# A minibinder for a PA2169 family four-helix-bundle protein

The site on this PA2169 family protein from Sphingomonadales mixes exposed leucines and aromatic rings with charged side chains. A binder has to cover the greasy surface without leaving nearby polar groups stranded from water. Every structure and effect on binding described here comes from a prediction model, not from the laboratory.

Target sequence: MSDENVAILNTLLSTTIDSVNGYENSAKELKSEKLREIFRQRADQRQQVVQKLREEVRRLGGDPSDSGSLLGKAHHVWEDLKGAITGHDEKAIINQVESAEDYIKGKYETALENSSGETRQVIETAYQSVREGHDQISQLKHGMETPS

Starting binder, 84 residues: SYKFMREIEDQYEKIVKKHNPDEKKLKKLLEKFIDKVGETDDEDELSDFFDEKYEEYLGDNKNKKFKKEVKDLANSFYEFIRFN

This is the structural model for those sequences.
């Protein structure tokens, strides 16, 4: 049970670290200062989630992951390659981030289904923050075009 | 994109459950391979690089099925990076 929660938390931790890096990298590529500020604020909020997840892993006696996931690394390589081709199109950046937000939201929903006890409560609080970020990015995407 | 991410994750989990490998070394190999995909799209060069890093990080594991499944996973990352 404790080992199961630690494994769940470390999966979320890696995915959330990917989200921090994704927002930070995307902010560097956005031309709009308003969008850059939004993305930096999201990165900061996600870093706070990372710290809370690390604290819970330690409380359970586990060893918190300090790096992102392989999928996150692959996604960054793909974004860099695509950016070189598209010239860092702001709409393309928002679409990529929205897709990543769908992924992390789903990971938190799965984690809530499979976690228990005080750990589940920690994950639920983190999930609310993730949902806020997801919804904000979805609104930005829809403001630029009709919903896909 | 989301569909490919889920498929890659499922593939990774199946390998880990089936073979119970040293995940630190497996992840390090895959990280190096992903970095190499960013440097070149030459499939022969990528295949040779995979074999080299497999020997470096996982060479103690002589299970040919395991190596093939890890190489298939590495190719899935290649496809994700280049085509998604």
């Amino acid at each position: 049970m404790s080992d199961e929660n630690v494994a769940i938390l470390n999966t979320l931790l890696s995915t959330t670290i990917d989200s921090v890096n994704g927002y930070e990298n995307s902010a560097k590529e956005l031309k709009s200062e308003k969008l850059r500020e939004i993305f930096r604020q999201r990165a900061d909020q996600r870093q706070q989630v990372v710290q809370k997840l690390r604290e819970e892993v330690r409380r359970l006696g586990g060893d918190p992951s300090d790096s992102g996931s392989l999928l996150g690394k692959a996604h960054h390589v793909w974004e860099d390659l695509k950016g070189a081709i598209t010239g860092h199109d702001e709409k393309a950046i928002i679409n990529q981030v929205e897709s990543a937000e769908d992924y992390i939201k789903g990971k938190y929903e799965t984690a809530l289904e499979n976690s228990s006890g005080e750990t589940r409560q920690v994950i639920e609080t983190a999930y609310q923050s993730v949902r806020e970020g997801h919804d904000q990015i979805s609104q930005l995407k829809h403001g630029m075009e009709t919903p896909s | 994109s989301y569909k490919f991410m889920r498929e890659i994750e499922d593939q990774y989990e199946k390998i880990v459950k089936k073979h119970n490998p040293d995940e630190k070394k497996l992840k390090k190999l895959l990280e190096k391979f992903i970095d190499k995909v960013g440097e070149t799209d030459d499939e022969d060069e990528l295949s040779d690089f995979f074999d080299e890093k497999y020997e470096e990080y996982l060479g103690d594991n002589k299970n040919k099925k395991f190596k093939k499944e890890v190489k298939d996973l590495a190719n899935s990352f290649y496809e994700f990076i280049r085509f998604n």

Each variant is compared with the baseline, the best design up to that point. Substitutions are always in the binder.

## The hydrophobic patch and its edges

What happens when Phe77, which rests on target Leu70, Leu71 and Ala74, becomes Ile? The variant scores level with the baseline, which stays. Ile only grazes target Ala74, suggesting that the ring's leucine contacts are dispensable here.

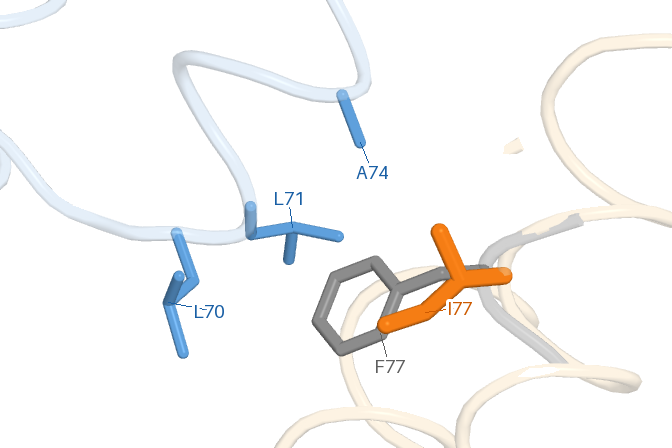
Phe77 to Ile beside target Leu70, Leu71 and Ala74, with the old side chain gray, the new one orange and target residues blue. Throughout, dashed lines are the polar contacts of just the one model drawn; the description keeps to bonds found in a majority of the models.

Glu9 hydrogen-bonds to target Tyr103 and forms a salt bridge with target Lys107, so what does Glu9 to Pro do? It is predicted to destabilize the complex greatly, and the model cannot place the binder reliably. Proline offers neither interaction and may also distort helix 1.

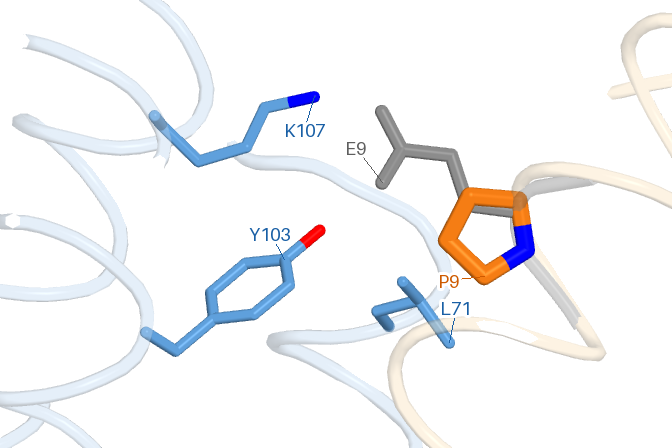
Glu9 to Pro, overlaid on the earlier pose, with target Leu71, Tyr103 and Lys107.

How does Asn84 to His fare at the binder's tip, where Asn brushes target Trp78? It is expected neither to help nor to hurt, and is not kept. A backbone hydrogen bond to target Trp78 appears, but may be worth little at a flexible chain end.

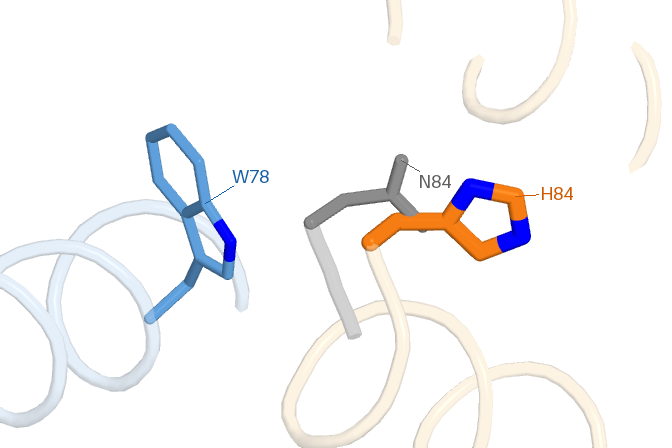
Asn84 to His near target Trp78.

## Across the helical face

What about Tyr2 to Glu, Met5 to Ile and Ile81 to Trp together? Tyr2 lies against target Asp102 and Tyr103, Met5 against target Leu71 and Tyr103, and Ile81 against target Ala74 and Val77. The variant is far less likely to bind, by the model, and its placement is uncertain. Charge repulsion at position 2 or crowding at 81 could contribute.

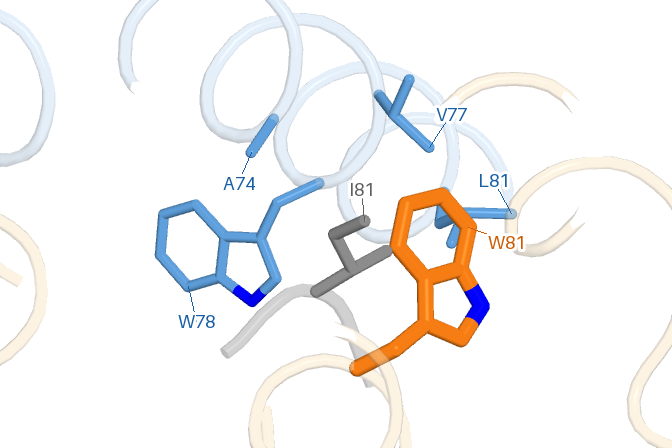
Ile81 to Trp, overlaid on the earlier pose, with target Ala74, Val77, Trp78 and Leu81.

And Tyr2 to Gly, Asp35 to Trp and Ile81 to Asp? Besides the Tyr2 and Ile81 contacts just described, this involves Asp35's salt bridge with target Lys73. The variant scores far below the baseline, with no dependable binding arrangement. Losing a ring and an ion pair while putting charge against nonpolar surface offers several possible causes.

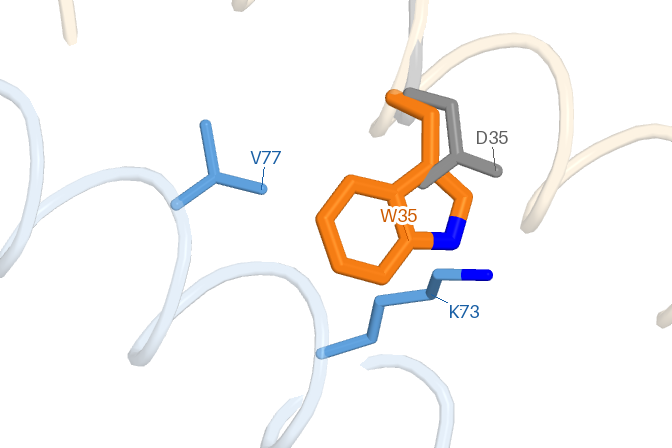
Asp35 to Trp, overlaid on the earlier pose, with target Lys73 and Val77.

What follows from Asp35 to Arg, Phe77 to Met and Asn84 to Val, at the contacts with target Lys73, the leucine patch and Trp78 respectively? The set is expected to hurt badly, and the model settles on no clear complex. Arg may repel target Lys73, though its effect is not isolated.

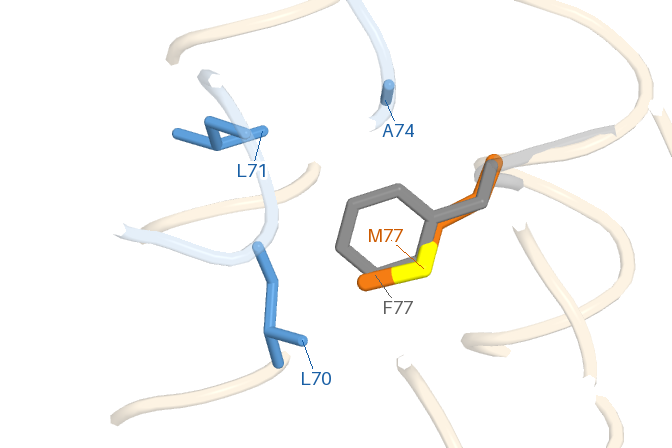
Phe77 to Met, overlaid on the earlier pose, with target Leu70, Leu71 and Ala74.

Does Leu30 to Tyr matter, given that Leu touches target Leu70? The variant is about as likely to bind, by the model, and the baseline stands. Tyr keeps the contact, so this position seems to have room for a ring.

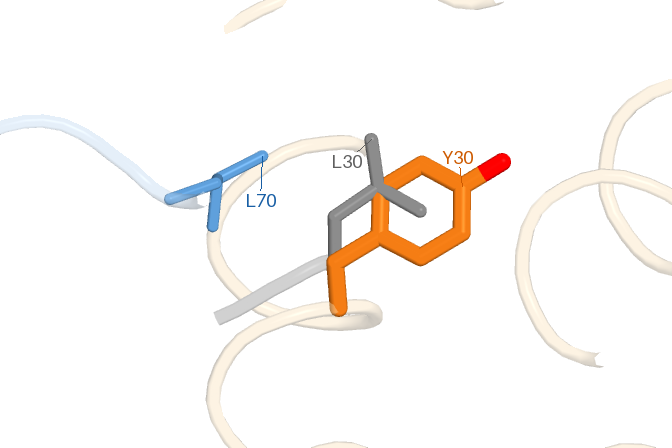
Leu30 to Tyr beside target Leu70.

## Around target Tyr103, Lys107 and Lys73

What comes of Glu9 to Asp, Asn20 to Lys and Gly59 to Pro? Glu9 engages target Tyr103 and Lys107, while the other two sit in loops with no lasting hold on the target. The combination is predicted to stabilize the complex and becomes the baseline. Asp keeps both polar interactions and also nestles against target Tyr103, and binder Ser1 gains a hydrogen bond to target Ser99. The shorter acid may fit more snugly, but the loop substitutions, still out of contact, could matter through the fold.

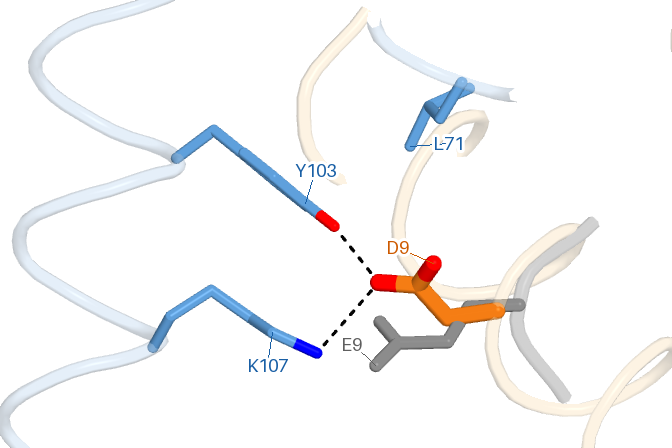
Glu9 to Asp with target Leu71, Tyr103 and Lys107.

What if Asp35, the salt-bridge partner of target Lys73, becomes Ser? The variant scores above the baseline and replaces it. Ser hydrogen-bonds to the same lysine, and binder Phe80 and Asn84 now lean on target Trp78. A small neutral partner may let the helices seat better.

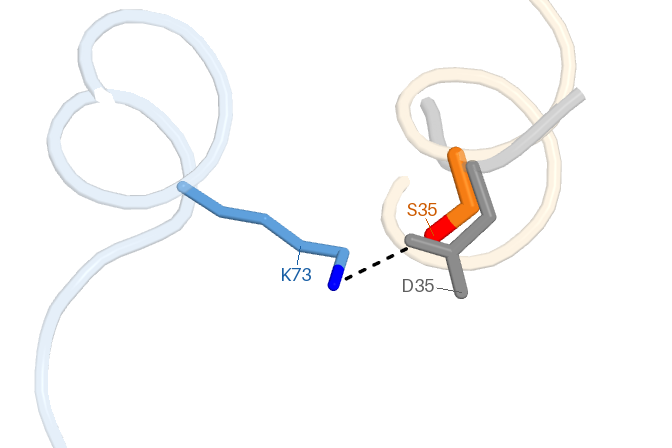
Asp35 to Ser beside target Lys73.

How do Asp9 to Met, Ile34 to Ala and Ser35 to Trp fare together? Asp9 holds target Tyr103 and Lys107, Ile34 covers target Leu70, Lys73 and Ala74, and Ser35 bonds to that lysine. They are predicted to destabilize the complex severely, leaving its geometry unresolved. Removing polar partners and central nonpolar bulk at once is a plausible reason.

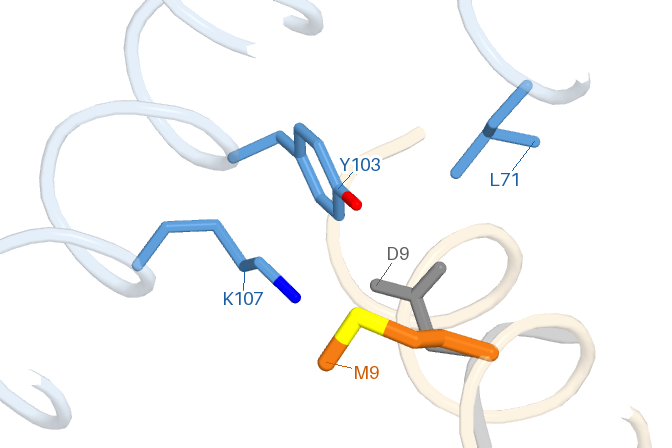
Asp9 to Met, overlaid on the earlier pose, with target Leu71, Tyr103 and Lys107.

Glu31 lies along target Leu70 and Lys73, so what does Glu31 to Asp change? The variant scores about the same and is set aside. Asp stays against target Lys73 and forms a salt bridge with it, but both it and binder Tyr12 leave target Leu70. Gain and loss may cancel.

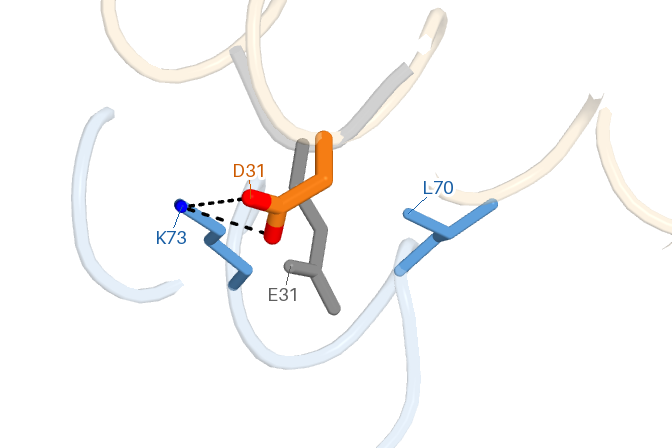
Glu31 to Asp with target Leu70 and Lys73.

## The target surface from Leu70 to Trp78

What is the effect of Tyr2 to Thr, Met5 to Ile and Leu30 to Phe? In the baseline, Tyr2 meets target Asp102 and Tyr103, Met5 reaches target Leu71, His75 and Tyr103, and Leu30 meets target Leu70. The variant is less likely to bind, by the model. Phe keeps its contact, but Thr disengages and Ile misses target His75. Binder Asp9, Glu31 and Phe80 also lose contacts, although Lys27 gains hydrogen bonds to target Ser67 and the Gly68 backbone. Since position 30 accepted Tyr, the shorter helix 1 side chains are the likelier cause.

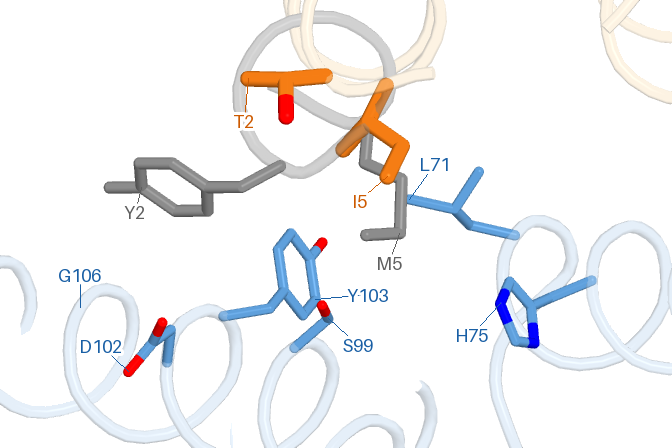
Met5 to Ile and Tyr2 to Thr with target Leu71, His75, Ser99, Asp102, Tyr103 and Gly106.

What about Lys27 to Arg, Ser35 to Lys and Phe80 to Glu? Lys27 touches target Leu70, Ser35 bonds to target Lys73, and Phe80 spans target Ala74, His75 and Trp78. The set is expected to hurt greatly, and the binder moves. Arg retains target Leu70 and bonds to the target's Gly68 backbone, but Lys35 loses touch and Glu only skims target Trp78. Binder Met5, Asp9 and Glu31 shed contacts too. Facing lysines and a missing ring could both contribute.

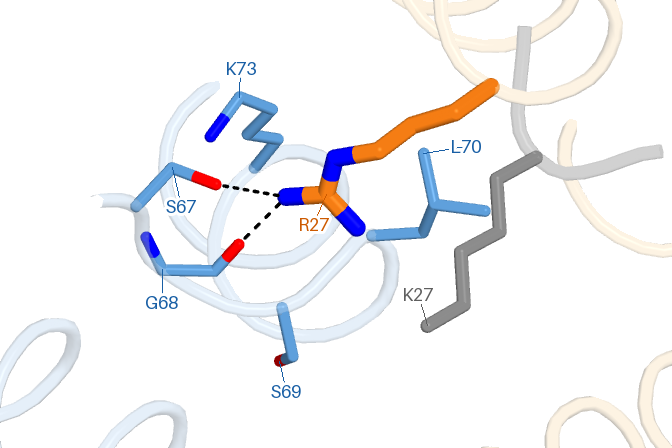
Lys27 to Arg with target Ser67, Gly68, Ser69, Leu70 and Lys73.

How does Phe80 to Met alone affect that stretch of target Ala74, His75 and Trp78? It scores below the baseline. Met keeps the first two and reaches target Leu71, but gives up Trp78, as does binder Asn84. Binder Asp9 also sits less closely against target Tyr103. A flat ring probably suits this aromatic neighborhood better than a flexible chain.

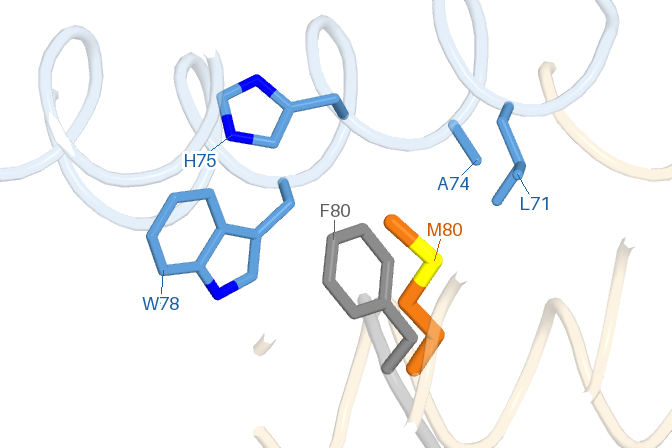
Phe80 to Met with target Leu71, Ala74, His75 and Trp78.

Next door, Ile81 covers target Ala74 and Val77, so what happens with Ile81 to Met? It is predicted to destabilize the complex. Met touches the same residues, yet binder Tyr12 and Glu31 leave target Leu70, and binder Asn84 leaves target Trp78. Ile's compact, branched shape may set the spacing for the wider interface.

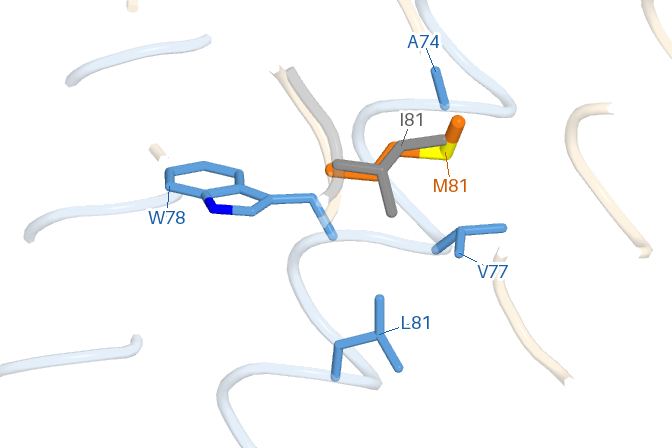
Ile81 to Met with target Ala74, Val77, Trp78 and Leu81.

What results from Leu30 to Met, Phe77 to Leu and Ile81 to Phe, which between them cover target Leu70, Leu71, Ala74 and Val77? The variant scores far below the baseline, and the binder sits differently. Met keeps target Leu70, Leu keeps only target Ala74, and Phe trades target Val77 for His75 and Trp78. Binder Lys27 and Glu31 find new partners, but Glu31 and Ile34 lose target Leu70, and Met5 loses target His75. Positions 30 and 77 each tolerated an earlier substitution, so bulk at 81 is the leading suspect, though unproven.

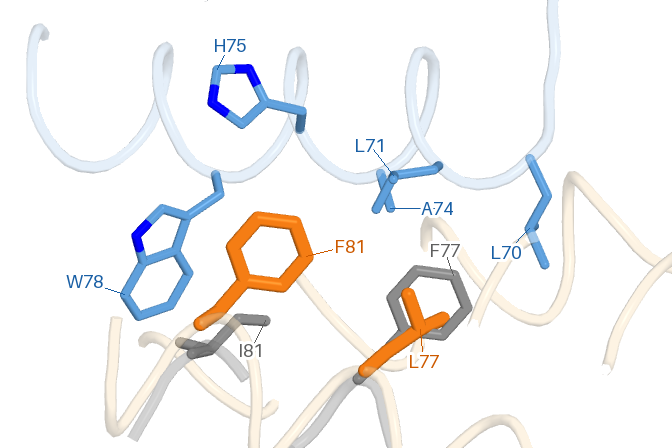
Ile81 to Phe and Phe77 to Leu, with the old binder overlaid on the new pose, beside target Leu70, Leu71, Ala74, His75 and Trp78.

How about Asp9 to Val, Phe77 to Gln and Ile81 to Ala? Asp9 pairs with target Tyr103 and Lys107, and the other two cover the patch around target Ala74. The variant is much less likely to bind, by the model, which yields no trustworthy placement. Lost polar bonds and thinner nonpolar cover may compound each other.

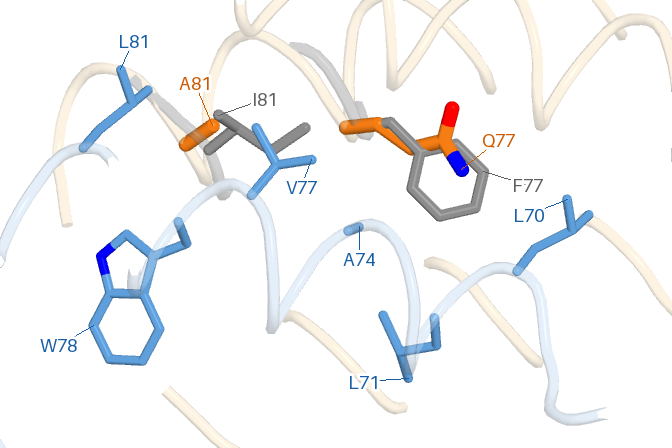
Ile81 to Ala and Phe77 to Gln, overlaid on the earlier pose, with target Leu70, Leu71, Ala74, Val77, Trp78 and Leu81.

What do Met5 to Gln, Glu31 to Gln and Ile81 to Val do? Met5 touches target Leu71, His75 and Tyr103, Glu31 target Leu70 and Lys73, and Ile81 target Ala74 and Val77. These similarly sized replacements are expected to hurt badly, and the binder's position becomes uncertain. A polar amide against target Leu71 may be costly, but no single cause can be assigned.

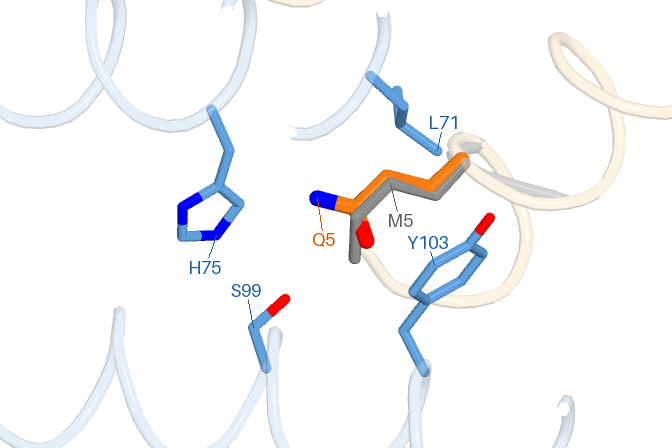
Met5 to Gln, overlaid on the earlier pose, with target Leu71, His75, Ser99 and Tyr103.

## What the target asks of a binder

The best design carries Glu9 to Asp, Asn20 to Lys, Asp35 to Ser and Gly59 to Pro. It scores far above the start, and its interface is predicted with confidence.

Final binder: SYKFMREIDDQYEKIVKKHKPDEKKLKKLLEKFISKVGETDDEDELSDFFDEKYEEYLPDNKNKKFKKEVKDLANSFYEFIRFN

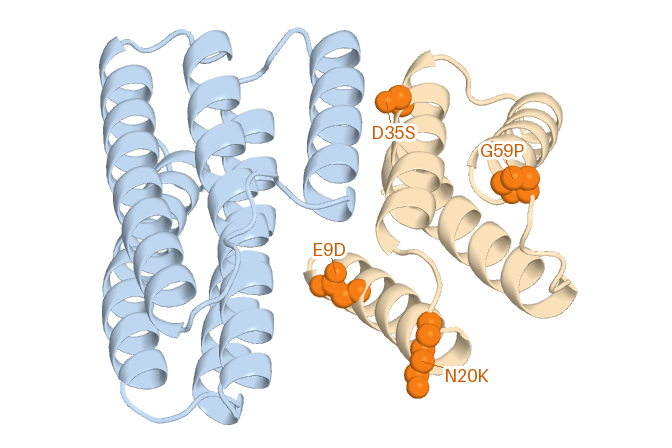
The final complex, target pale blue and binder pale orange, with side chains that differ from the start as orange spheres.

The predictions favor close-fitting nonpolar cover from target Leu70 to Trp78, with aromatic Phe at binder position 80 and branched Ile at 81. Met serves less well at either. Binder Ile34 sits centrally, while Tyr2 and Met5 extend the interface to target Tyr103, although none of these three was varied alone. At the edges, the model favors an acid at binder position 9 for target Tyr103 and Lys107, and small, polar Ser at 35 for target Lys73. Binder positions 30, 31, 77 and 84 allow some latitude.

The predictions argue against proline at binder position 9 and, less directly because these came in combinations, against bulky or positive residues at 35, charge at 80 or 81, and large rings at 81.